# Antibody Variants against a MarR-Family Transcriptional Regulator from Balneolaceae

The target is a DNA-binding transcriptional regulator of the MarR family, and the binder is an antibody Fv.

Target sequence: MSTATATATDQNIWQELRDNICETEVWLRTTLKDFLEEYGITQQQFNILRILRDANNEPMSTKEIKAKMIDKNSDASRLVDRLVDKELVRKRQSPEDGRLIQVFINYEGIKLLAKIDDKLHELDDQFELLSEDEAEQLNALLEKVRV

Starting binder, VH and VL: VH: EVQLVESGGGLIQPGGSLRLSCVVSGFTIDDKGMSWIRQAPGKGLEWVSVISFFGDTYYADSVKGRFTISRDSSQNTLYLQMNSLRAEDTAVYYCARGRNYLSAWGQGTLVTVSS VL: DIQMTQSPSPLSASVGDRVTITCQASQDIGQFLNWYQQKPGKAPKLLIHDSSTLAAGVPSRFSGSGSGTDFTFTISSLQPEDIATYYCQQSDPLPYTFGGGTKVEIK

This is the structural model for those sequences.
């Protein structure tokens, strides 16, 4: 790393890489947010719905939901409550322990996910500006730096 | 306090039309799904229609094509447009807050379809 | 359509009795069953949603249990104000359907 306080052109290649990854992440997050706005849910709510659908009608606690989320800092209980307000999921006290809450996806939640899945491929269009070889190389490089 | 007040019921001849209204207070009509339930005199409860949180509408087979559920956010009001009424549509009609379970109910409005 | 069968109907019991009403769905509905109370001349009132969750303000003598196709509603000690007709309702999938009702009377 150079002492880059002198000019903006003194950034080293590693700082430039970090900035580009961050800018790309912001772009991706904004793109997904804009896509999901049509469906009236946030990205974190969308992720919870997918987790619950994948549970195949098995009940899940908020702790189990949180464990499967990509963002471990999320407030799964609050996000579930927003989904209950939207009538996409339901909550029940566990019959085995009344302090535990079981969460279920309902028919409207499954239907919403099906609508989203039908158009989900539109998120890939920008990445298809890369060749398959370029995408494979980028994936490998990104995985390499996270070791 | 949550309140739901139905109106627009009355006596109508078969083939006629009525529009039921349900004015809600204590919550915004867009915050939950909203349902219509009916009860024929001396009979049980029958689900009629629901408008979901997202605005999708669903109907019982017995009313599909004849009834239309809608809501007006500016007036905080739910509607049921009932066309081509039949004698078997005679019932007390309740509006209710919710879809997955009906957490608050109005007191109902009577619709009588008779020659 | 999912048929909901309630039993018994009607039911007579004494004050203080434990009252049990059953509701059977014609196919698996998971936990998506609600219970309503309707007193004569009044609108229904939600007592229990999603099989076992007591609605706000509902006395603890009311309870529900079950999943799949078989559901139970219980009043642990019948009170005079519990005279009503009780309905179960399945609420996923569409179309939503109610049981035929169980009228509870005091002997």
């Amino acid at each position: 790393m150079s002492t880059a306080t002198a000019t903006a052109t003194d950034q080293n290649i590693w700082q430039e890489l970090r900035d580009n990854i961050c800018e790309t992440e912001v772009w991706l997050r904004t793109t997904l947010k804009d896509f999901l706005e049509e469906y009236g849910i946030t990205q974190q709510q969308f992720n919870i719905l997918r987790i619950l659908r994948d549970a195949n009608n098995e009940p899940m606690s908020t702790k189990e939901i949180k464990a499967k989320m990509i963002d471990k800092n999320s407030d799964a209980s609050r996000l579930v409550d927003r989904l209950v307000d939207k009538e996409l999921v339901r909550k029940r006290q566990s019959p085995e322990d009344g302090r535990l809450i079981q969460v279920f996806i309902n028919y409207e939640g499954i239907k919403l996910l099906a609508k989203i899945d039908d158009k989900l491929h539109e998120l890939d269009d920008q990445f298809e500006l890369l060749s398959e070889d370029e995408a494979e190389q980028l994936n490998a490089l990104l995985e390499k730096v996270r070791v | 306090e949550v309140q739901l007040v139905e109106s627009g019921g009355g006596l109508i001849q078969p083939g006629g039309s009525l529009r039921l209204s349900c004015v809600v207070s204590g919550f915004t009509i867009d915050d939950k799904g909203m349902s219509w339930i009916r009860q024929a005199p001396g009979k049980g409860l029958e689900w009629v229609s629901v408008i979901s949180f997202f605005g999708d509408t669903y109907y019982a087979d017995s009313v599909k094509g004849r009834f239309t559920i809608s809501r007006d956010s500016s007036q905080n009001t739910l509607y049921l447009q009932m066309n081509s009424l039949r004698a078997e549509d005679t019932a007390v009609y309740y509006c209710a807050r919710g879809r997955n379970y009906l957490s608050a109910w109005g007191q109902g409005t009577l619709v009588t379809v008779s020659s | 359509d999912i048929q909901m069968t309630q039993s018994p109907s009607p039911l007579s019991a004494s004050v203080g009795d434990r009252v049990t009403i059953t509701c059977q769905a014609s196919q698996d509905i998971g936990q998506f069953l609600n219970w309503y109370q309707q007193k004569p001349g009044k609108a229904p009132k939600l007592l229990i949603h999603d099989s076992s969750t007591l609605a706000a303000g509902v006395p603890s003598r009311f309870s529900g249990s079950g999943s799949g196709t078989d559901f139970t509603f219980t009043i642990s000690s019948l009170q005079p104000e519990d005279i009503a007709t009780y309905y179960c309702q399945q609420s996923d999938p569409l179309p939503y359907t109610f049981g035929g009702g169980t009228k509870v009377e005091i002997k």

Binder residues carry the prefix H: (heavy chain) or L: (light chain); residues without a prefix belong to the target. Antibody numbering is sequential along each chain as shown.

The target site discussed here joins strand, loop and helix. Its strand residues R90, K91 and R92 are basic, with Q93 and F104 nearby. The loops contribute G40, E87, L88 and N106. The helical part offers Y39, D85, K86, Y107, E108, K111, L112 and K115. Acidic and basic groups therefore sit close together, with a few nonpolar surfaces among them.

Every structure and every outcome below is computed, not measured, so whether any of these antibodies truly binds remains unknown. Each variant is compared with the parent sequence, meaning the best design so far. The starting design has no reliable predicted pose, so its contacts cannot be stated.

## 1. H:N100Q, L:D50W and L:D92F

This variant carries three mutations. H:N100Q lengthens a polar side chain in CDR-H3, L:D50W replaces an acid with a large aromatic in CDR-L2, and L:D92F does much the same in CDR-L3. What the old residues touch is unknown.

Predicted binding is reduced, and the parent sequence stays. The variant has no reliable pose either, so the contacts explain nothing, and the three mutations cannot be separated.

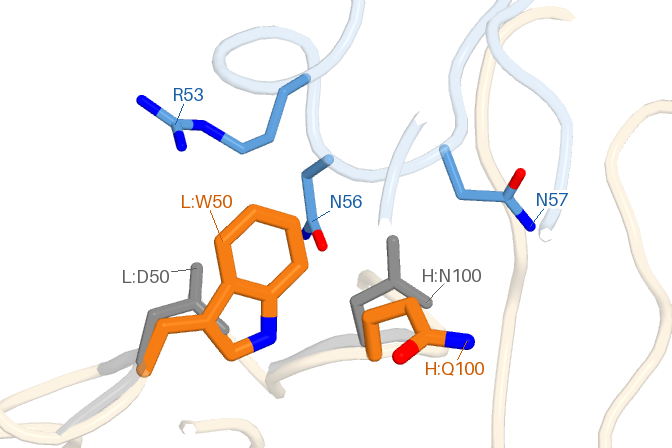
Close-up of H:N100Q and L:D50W, with the old binder laid onto the new pose: old side chains gray, new ones orange, and target residues R53, N56 and N57 blue. In every panel, a dashed line is a polar contact in that particular model; the text follows the consensus of the predictions, so the two can differ.

## 2. H:F54V, H:N100Y and L:D92Y

H:F54V trims an aromatic side chain in CDR-H2 to a small aliphatic one. H:N100Y and L:D92Y place tyrosines in CDR-H3 and CDR-L3. The parent is still the starting design, so the old contacts remain undefined.

Computed binding goes down, and none of the three mutations is kept. Again there is no dependable pose from which to draw a reason.

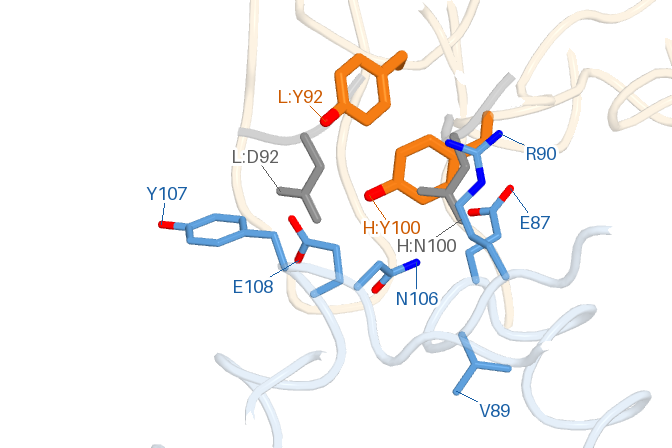
Close-up of H:N100Y and L:D92Y with target residues E87, V89, R90, N106, Y107 and E108.

## 3. H:N100F

Here a single mutation swaps the polar asparagine of CDR-H3 for phenylalanine, again with no known contacts for the old residue.

The result is a predicted loss, and the parent sequence is unchanged. Because H:N100F stands alone, the loss belongs to it in this background. The structure is too uncertain to say why.

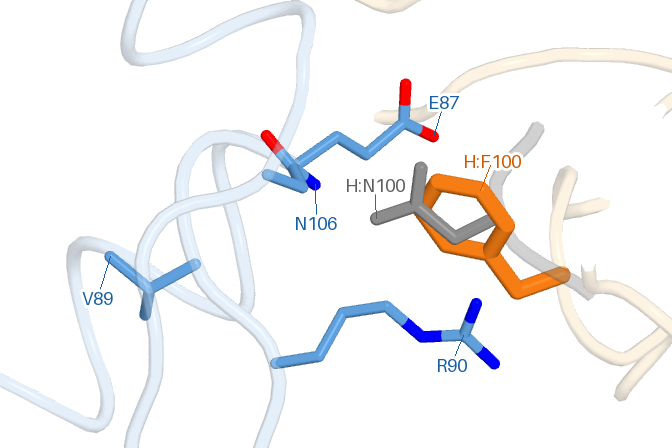
Close-up of H:N100F with target residues E87, V89, R90 and N106.

## 4. L:T53S

L:T53S removes one methyl group from a CDR-L2 side chain and keeps its hydroxyl. The contacts of the old threonine are not defined.

Predicted affinity is higher, and L:S53 enters the parent sequence. A usable pose now appears, in which the serine side chain hydrogen-bonds to the backbone of Q93 and rests against R92. Threonine could in principle make a similar hydrogen bond, so these contacts do not show why serine does better.

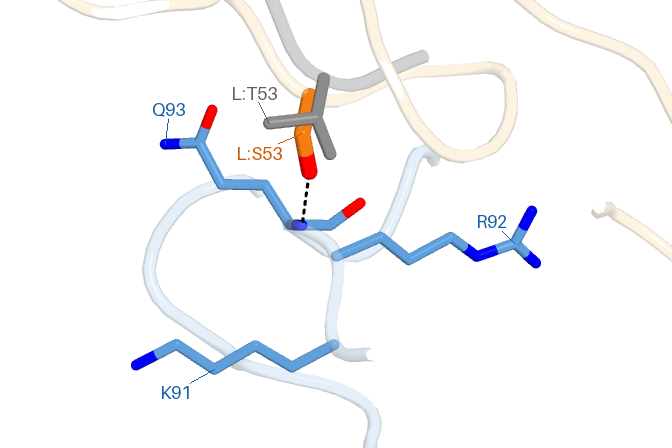
Close-up of L:T53S with target residues K91, R92 and Q93.

## 5. H:R99F

H:R99 sits in CDR-H3. Its backbone hydrogen-bonds to E87, while its side chain lies against E108 and forms a salt bridge with it. H:R99F gives up that positive charge for an aromatic ring.

Predicted binding is improved, and the mutation is carried forward. The backbone hydrogen bond to E87 survives, and the phenylalanine contacts both E87 and E108. H:Y58 also settles against E108. A likely reason is that a nonpolar side chain is cheaper to bury than a charged one, enough to offset the lost salt bridge.

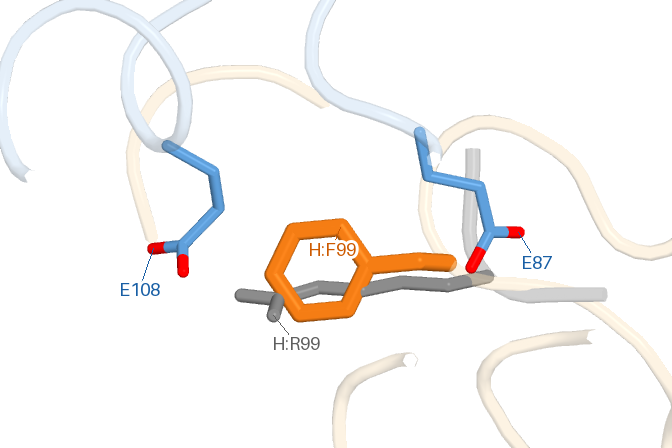
Close-up of H:R99F with target residues E87 and E108.

## 6. H:Y58H, H:N100E and L:F32Y

Three contacting residues change together. H:Y58, in CDR-H2, hydrogen-bonds to E108 and K111 and lies against E108. H:N100 hydrogen-bonds to R90 through its backbone, touches R90, and also hydrogen-bonds to N106. L:F32, in CDR-L1, covers R90 and F104.

Computed binding goes down, so the parent sequence stands. H:H58 keeps only the hydrogen bond to E108, and L:Y32 loses F104. H:E100 does gain a salt bridge with R90, yet the pose shifts and the backbone hydrogen bond from H:G33 to E87 disappears. The lost contacts may outweigh the new charge pair, but no single mutation can be blamed.

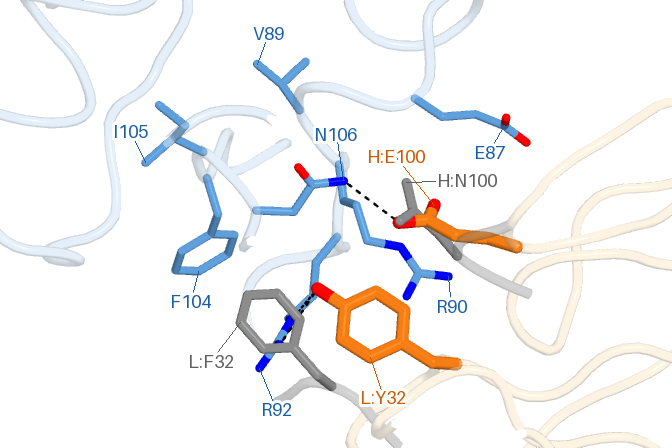
Close-up of H:N100E and L:F32Y with target residues E87, V89, R90, R92, F104, I105 and N106.

## 7. H:F54I, H:N100F and H:S103D

H:F54, in CDR-H2, lies against G40, K86 and L88. H:N100 has the R90 and N106 contacts described above. H:S103, in CDR-H3, has no steady contact with the target. The mutations make the first residue aliphatic, the second aromatic and the third acidic.

This variant brings a predicted gain, and all three mutations join the parent sequence. The pose shifts: H:I54 now meets E108, K111 and L112, and H:F100 lies across E87, R90 and N106. H:S52 gains a hydrogen bond to E108, while L:S53 loses its bond to the backbone of Q93. H:D103 still touches nothing steadily. The nonpolar contact between H:I54 and L112 probably helps, though the gain cannot be divided among the mutations.

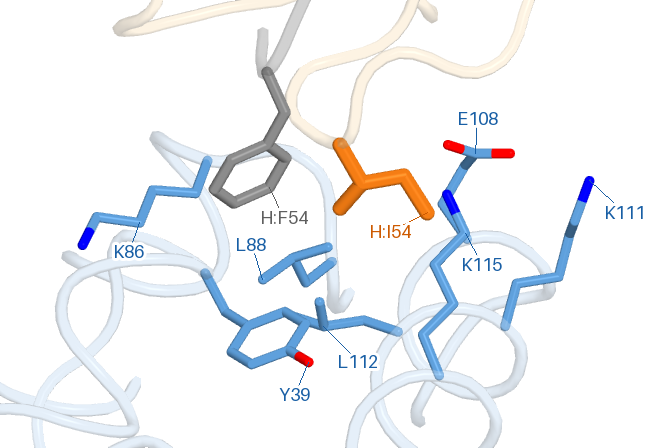
Close-up of H:F54I with target residues Y39, K86, L88, E108, K111, L112 and K115.

## 8. H:D56S, L:G30D and L:Y96F

H:D56, in CDR-H2, forms salt bridges with K111 and K115 but also places its negative charge near that of E108. L:G30, in CDR-L1, and L:Y96, in CDR-L3, have no steady target contact. The mutations remove one acid, add another, and strip a hydroxyl from a tyrosine.

Predicted affinity is higher, and the whole set is retained. H:S56 hydrogen-bonds to E108, L:D30 forms a salt bridge with R92, and L:F96 only grazes Y107. Relief of the like-charge clash at E108 is one plausible contribution, but the three effects are not isolated.

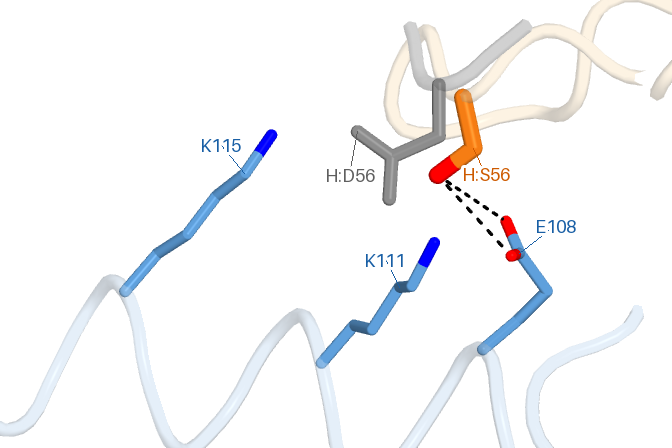
Close-up of H:D56S with target residues E108, K111 and K115.

## 9. H:F99M

H:F99 now contacts E87, Y107 and E108, and its backbone hydrogen-bonds to E87. H:F99M exchanges the ring for a flexible, still nonpolar side chain.

Predicted binding is essentially unchanged, and the parent sequence keeps phenylalanine. Methionine retains the backbone hydrogen bond and the contacts with Y107 and E108, losing only the one with E87. Similar nonpolar character probably explains the tie.

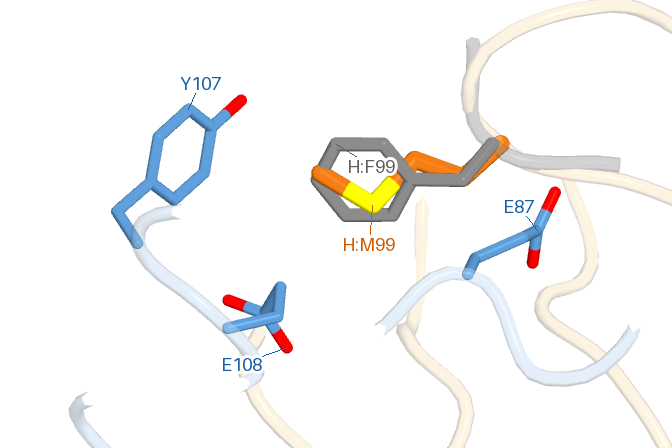
Close-up of H:F99M with target residues E87, Y107 and E108.

## 10. L:D92E

L:D92, in CDR-L3, makes only a marginal contact with R90. L:D92E lengthens the side chain and preserves its negative charge.

Computed binding stays level, and the mutation is not adopted. The glutamate makes equally light contact with R90 and Y107. With the charge the same and the contacts so weak, little change is to be expected.

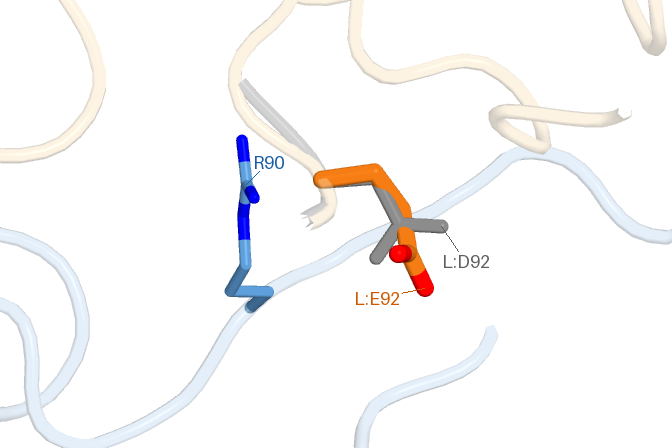
Close-up of L:D92E with target residue R90.

## 11. L:S91W

L:S91, in CDR-L3, hydrogen-bonds to R90 through its backbone and makes a further hydrogen bond to the same residue. L:S91W puts the largest natural side chain in its place.

There is a large predicted loss, and the parent sequence is kept. The tryptophan lies against R90, but both hydrogen bonds are gone. L:D50 loses its salt bridge with R90 and H:S56 its hydrogen bond to E108, although L:D92 gains a salt bridge with R90. The bulk of tryptophan probably disturbs a closely fitted region.

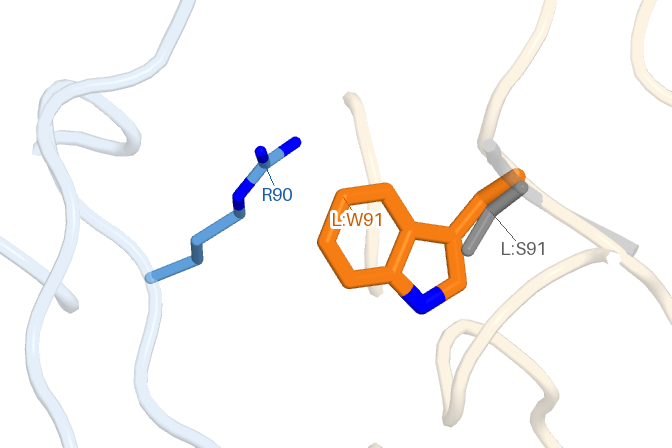
Close-up of L:S91W with target residue R90.

## 12. L:F32K

L:F32 covers R90 and F104 from CDR-L1. L:F32K replaces its neutral ring with a positively charged chain.

Predicted affinity is lower, and phenylalanine remains. Lysine still reaches both target residues, so contact alone is not what is missing. Its charge now sits near the like charge of R90, and repulsion is the likely cause.

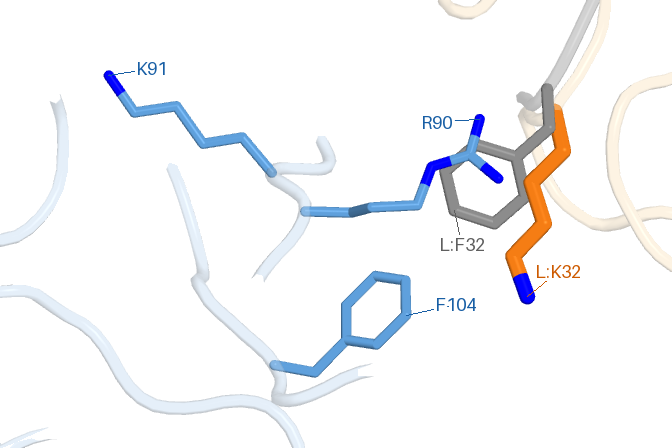
Close-up of L:F32K with target residues R90, K91 and F104.

## 13. H:S56Q, L:D30Y and L:Q31E

H:S56 hydrogen-bonds to E108, and L:D30 holds its salt bridge with R92. L:Q31, also in CDR-L1, touches R92 and Q93, with a side-chain hydrogen bond to the backbone of Q93. All three change at once.

Predicted binding is reduced, and the parent sequence stays as it is. H:Q56 rests against K111 instead of bonding to E108, L:Y30 keeps contact with R92 without a salt bridge, and L:E31 preserves its hydrogen bond. Losing the polar link to E108 may matter, but this combination cannot prove it.

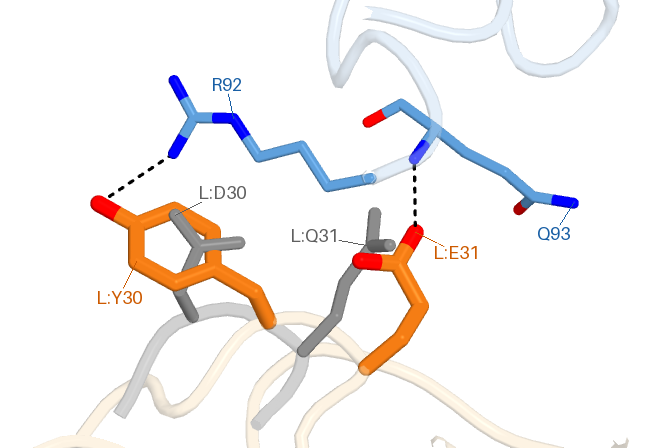
Close-up of L:Q31E and L:D30Y with target residues R92 and Q93.

## 14. H:F99M, L:D30S and L:Q31N

H:F99M returns, now with two CDR-L1 mutations that shorten L:D30 and L:Q31, the residues that hold R92 and Q93.

Computed binding is about the same, so the parent sequence is retained. L:S30 scarcely reaches R92, and L:N31 touches R92 but loses Q93. H:M99 keeps its backbone hydrogen bond to E87. These light-chain contacts may therefore contribute little, although offsetting effects cannot be excluded.

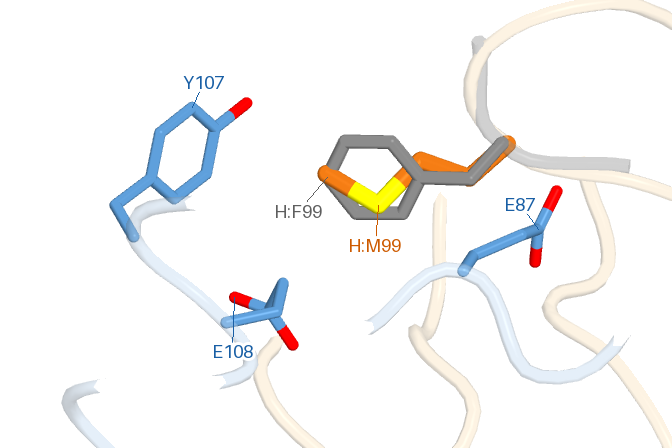
Close-up of H:F99M with target residues E87, Y107 and E108.

## The best design

The best design overall is the variant from section 8, with a large predicted gain over the starting design and a confidently predicted interface.

Final sequence, VH and VL: VH: EVQLVESGGGLIQPGGSLRLSCVVSGFTIDDKGMSWIRQAPGKGLEWVSVISFIGSTYYADSVKGRFTISRDSSQNTLYLQMNSLRAEDTAVYYCARGFFYLDAWGQGTLVTVSS VL: DIQMTQSPSPLSASVGDRVTITCQASQDIDQFLNWYQQKPGKAPKLLIHDSSSLAAGVPSRFSGSGSGTDFTFTISSLQPEDIATYYCQQSDPLPFTFGGGTKVEIK

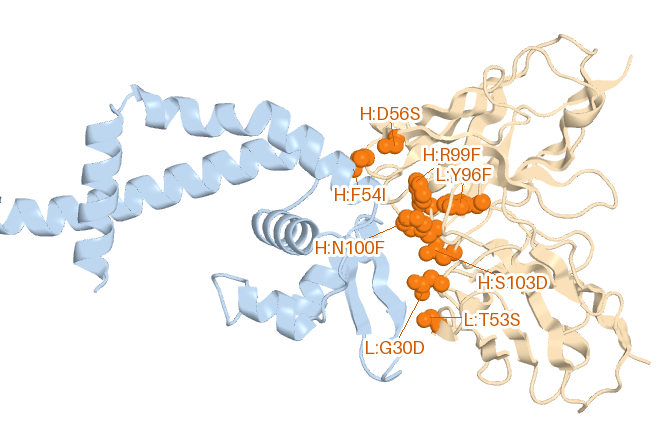
The whole final complex, with the target pale blue, the binder pale orange, and side chains that differ from the start shown as orange spheres.

## What this target wants from a binder

The predictions favor a heavy chain that covers E87, E108 and the nearby helix. At H:99, a nonpolar side chain, phenylalanine or methionine, suits the site while the backbone bonds to E87. H:I54 contacts K111 and L112, and a small polar serine at H:56 reaches E108; both came in with other mutations, so their separate value is unproven. H:Y58 hydrogen-bonds to E108 and K111 and is best kept, since histidine there appears only in a weaker combination.

H:100 depends on context. Phenylalanine alone lowers predicted binding in the starting design, yet it belongs to a later set that raises it.

On the light chain, R90 is the focus. The predictions favor a small serine at L:91, a neutral phenylalanine at L:32, and acids at L:50 and L:92, where aspartate and glutamate perform alike at L:92. Serine at L:53 is a clear single-mutation gain, though its contacts do not fully explain it. An acid at L:30 can pair with R92, but it does not appear essential.

The clearest things to avoid are tryptophan at L:91 and a positive charge at L:32. More broadly, a new contact or salt bridge is no guarantee of a better predicted binder if the surrounding contacts are lost.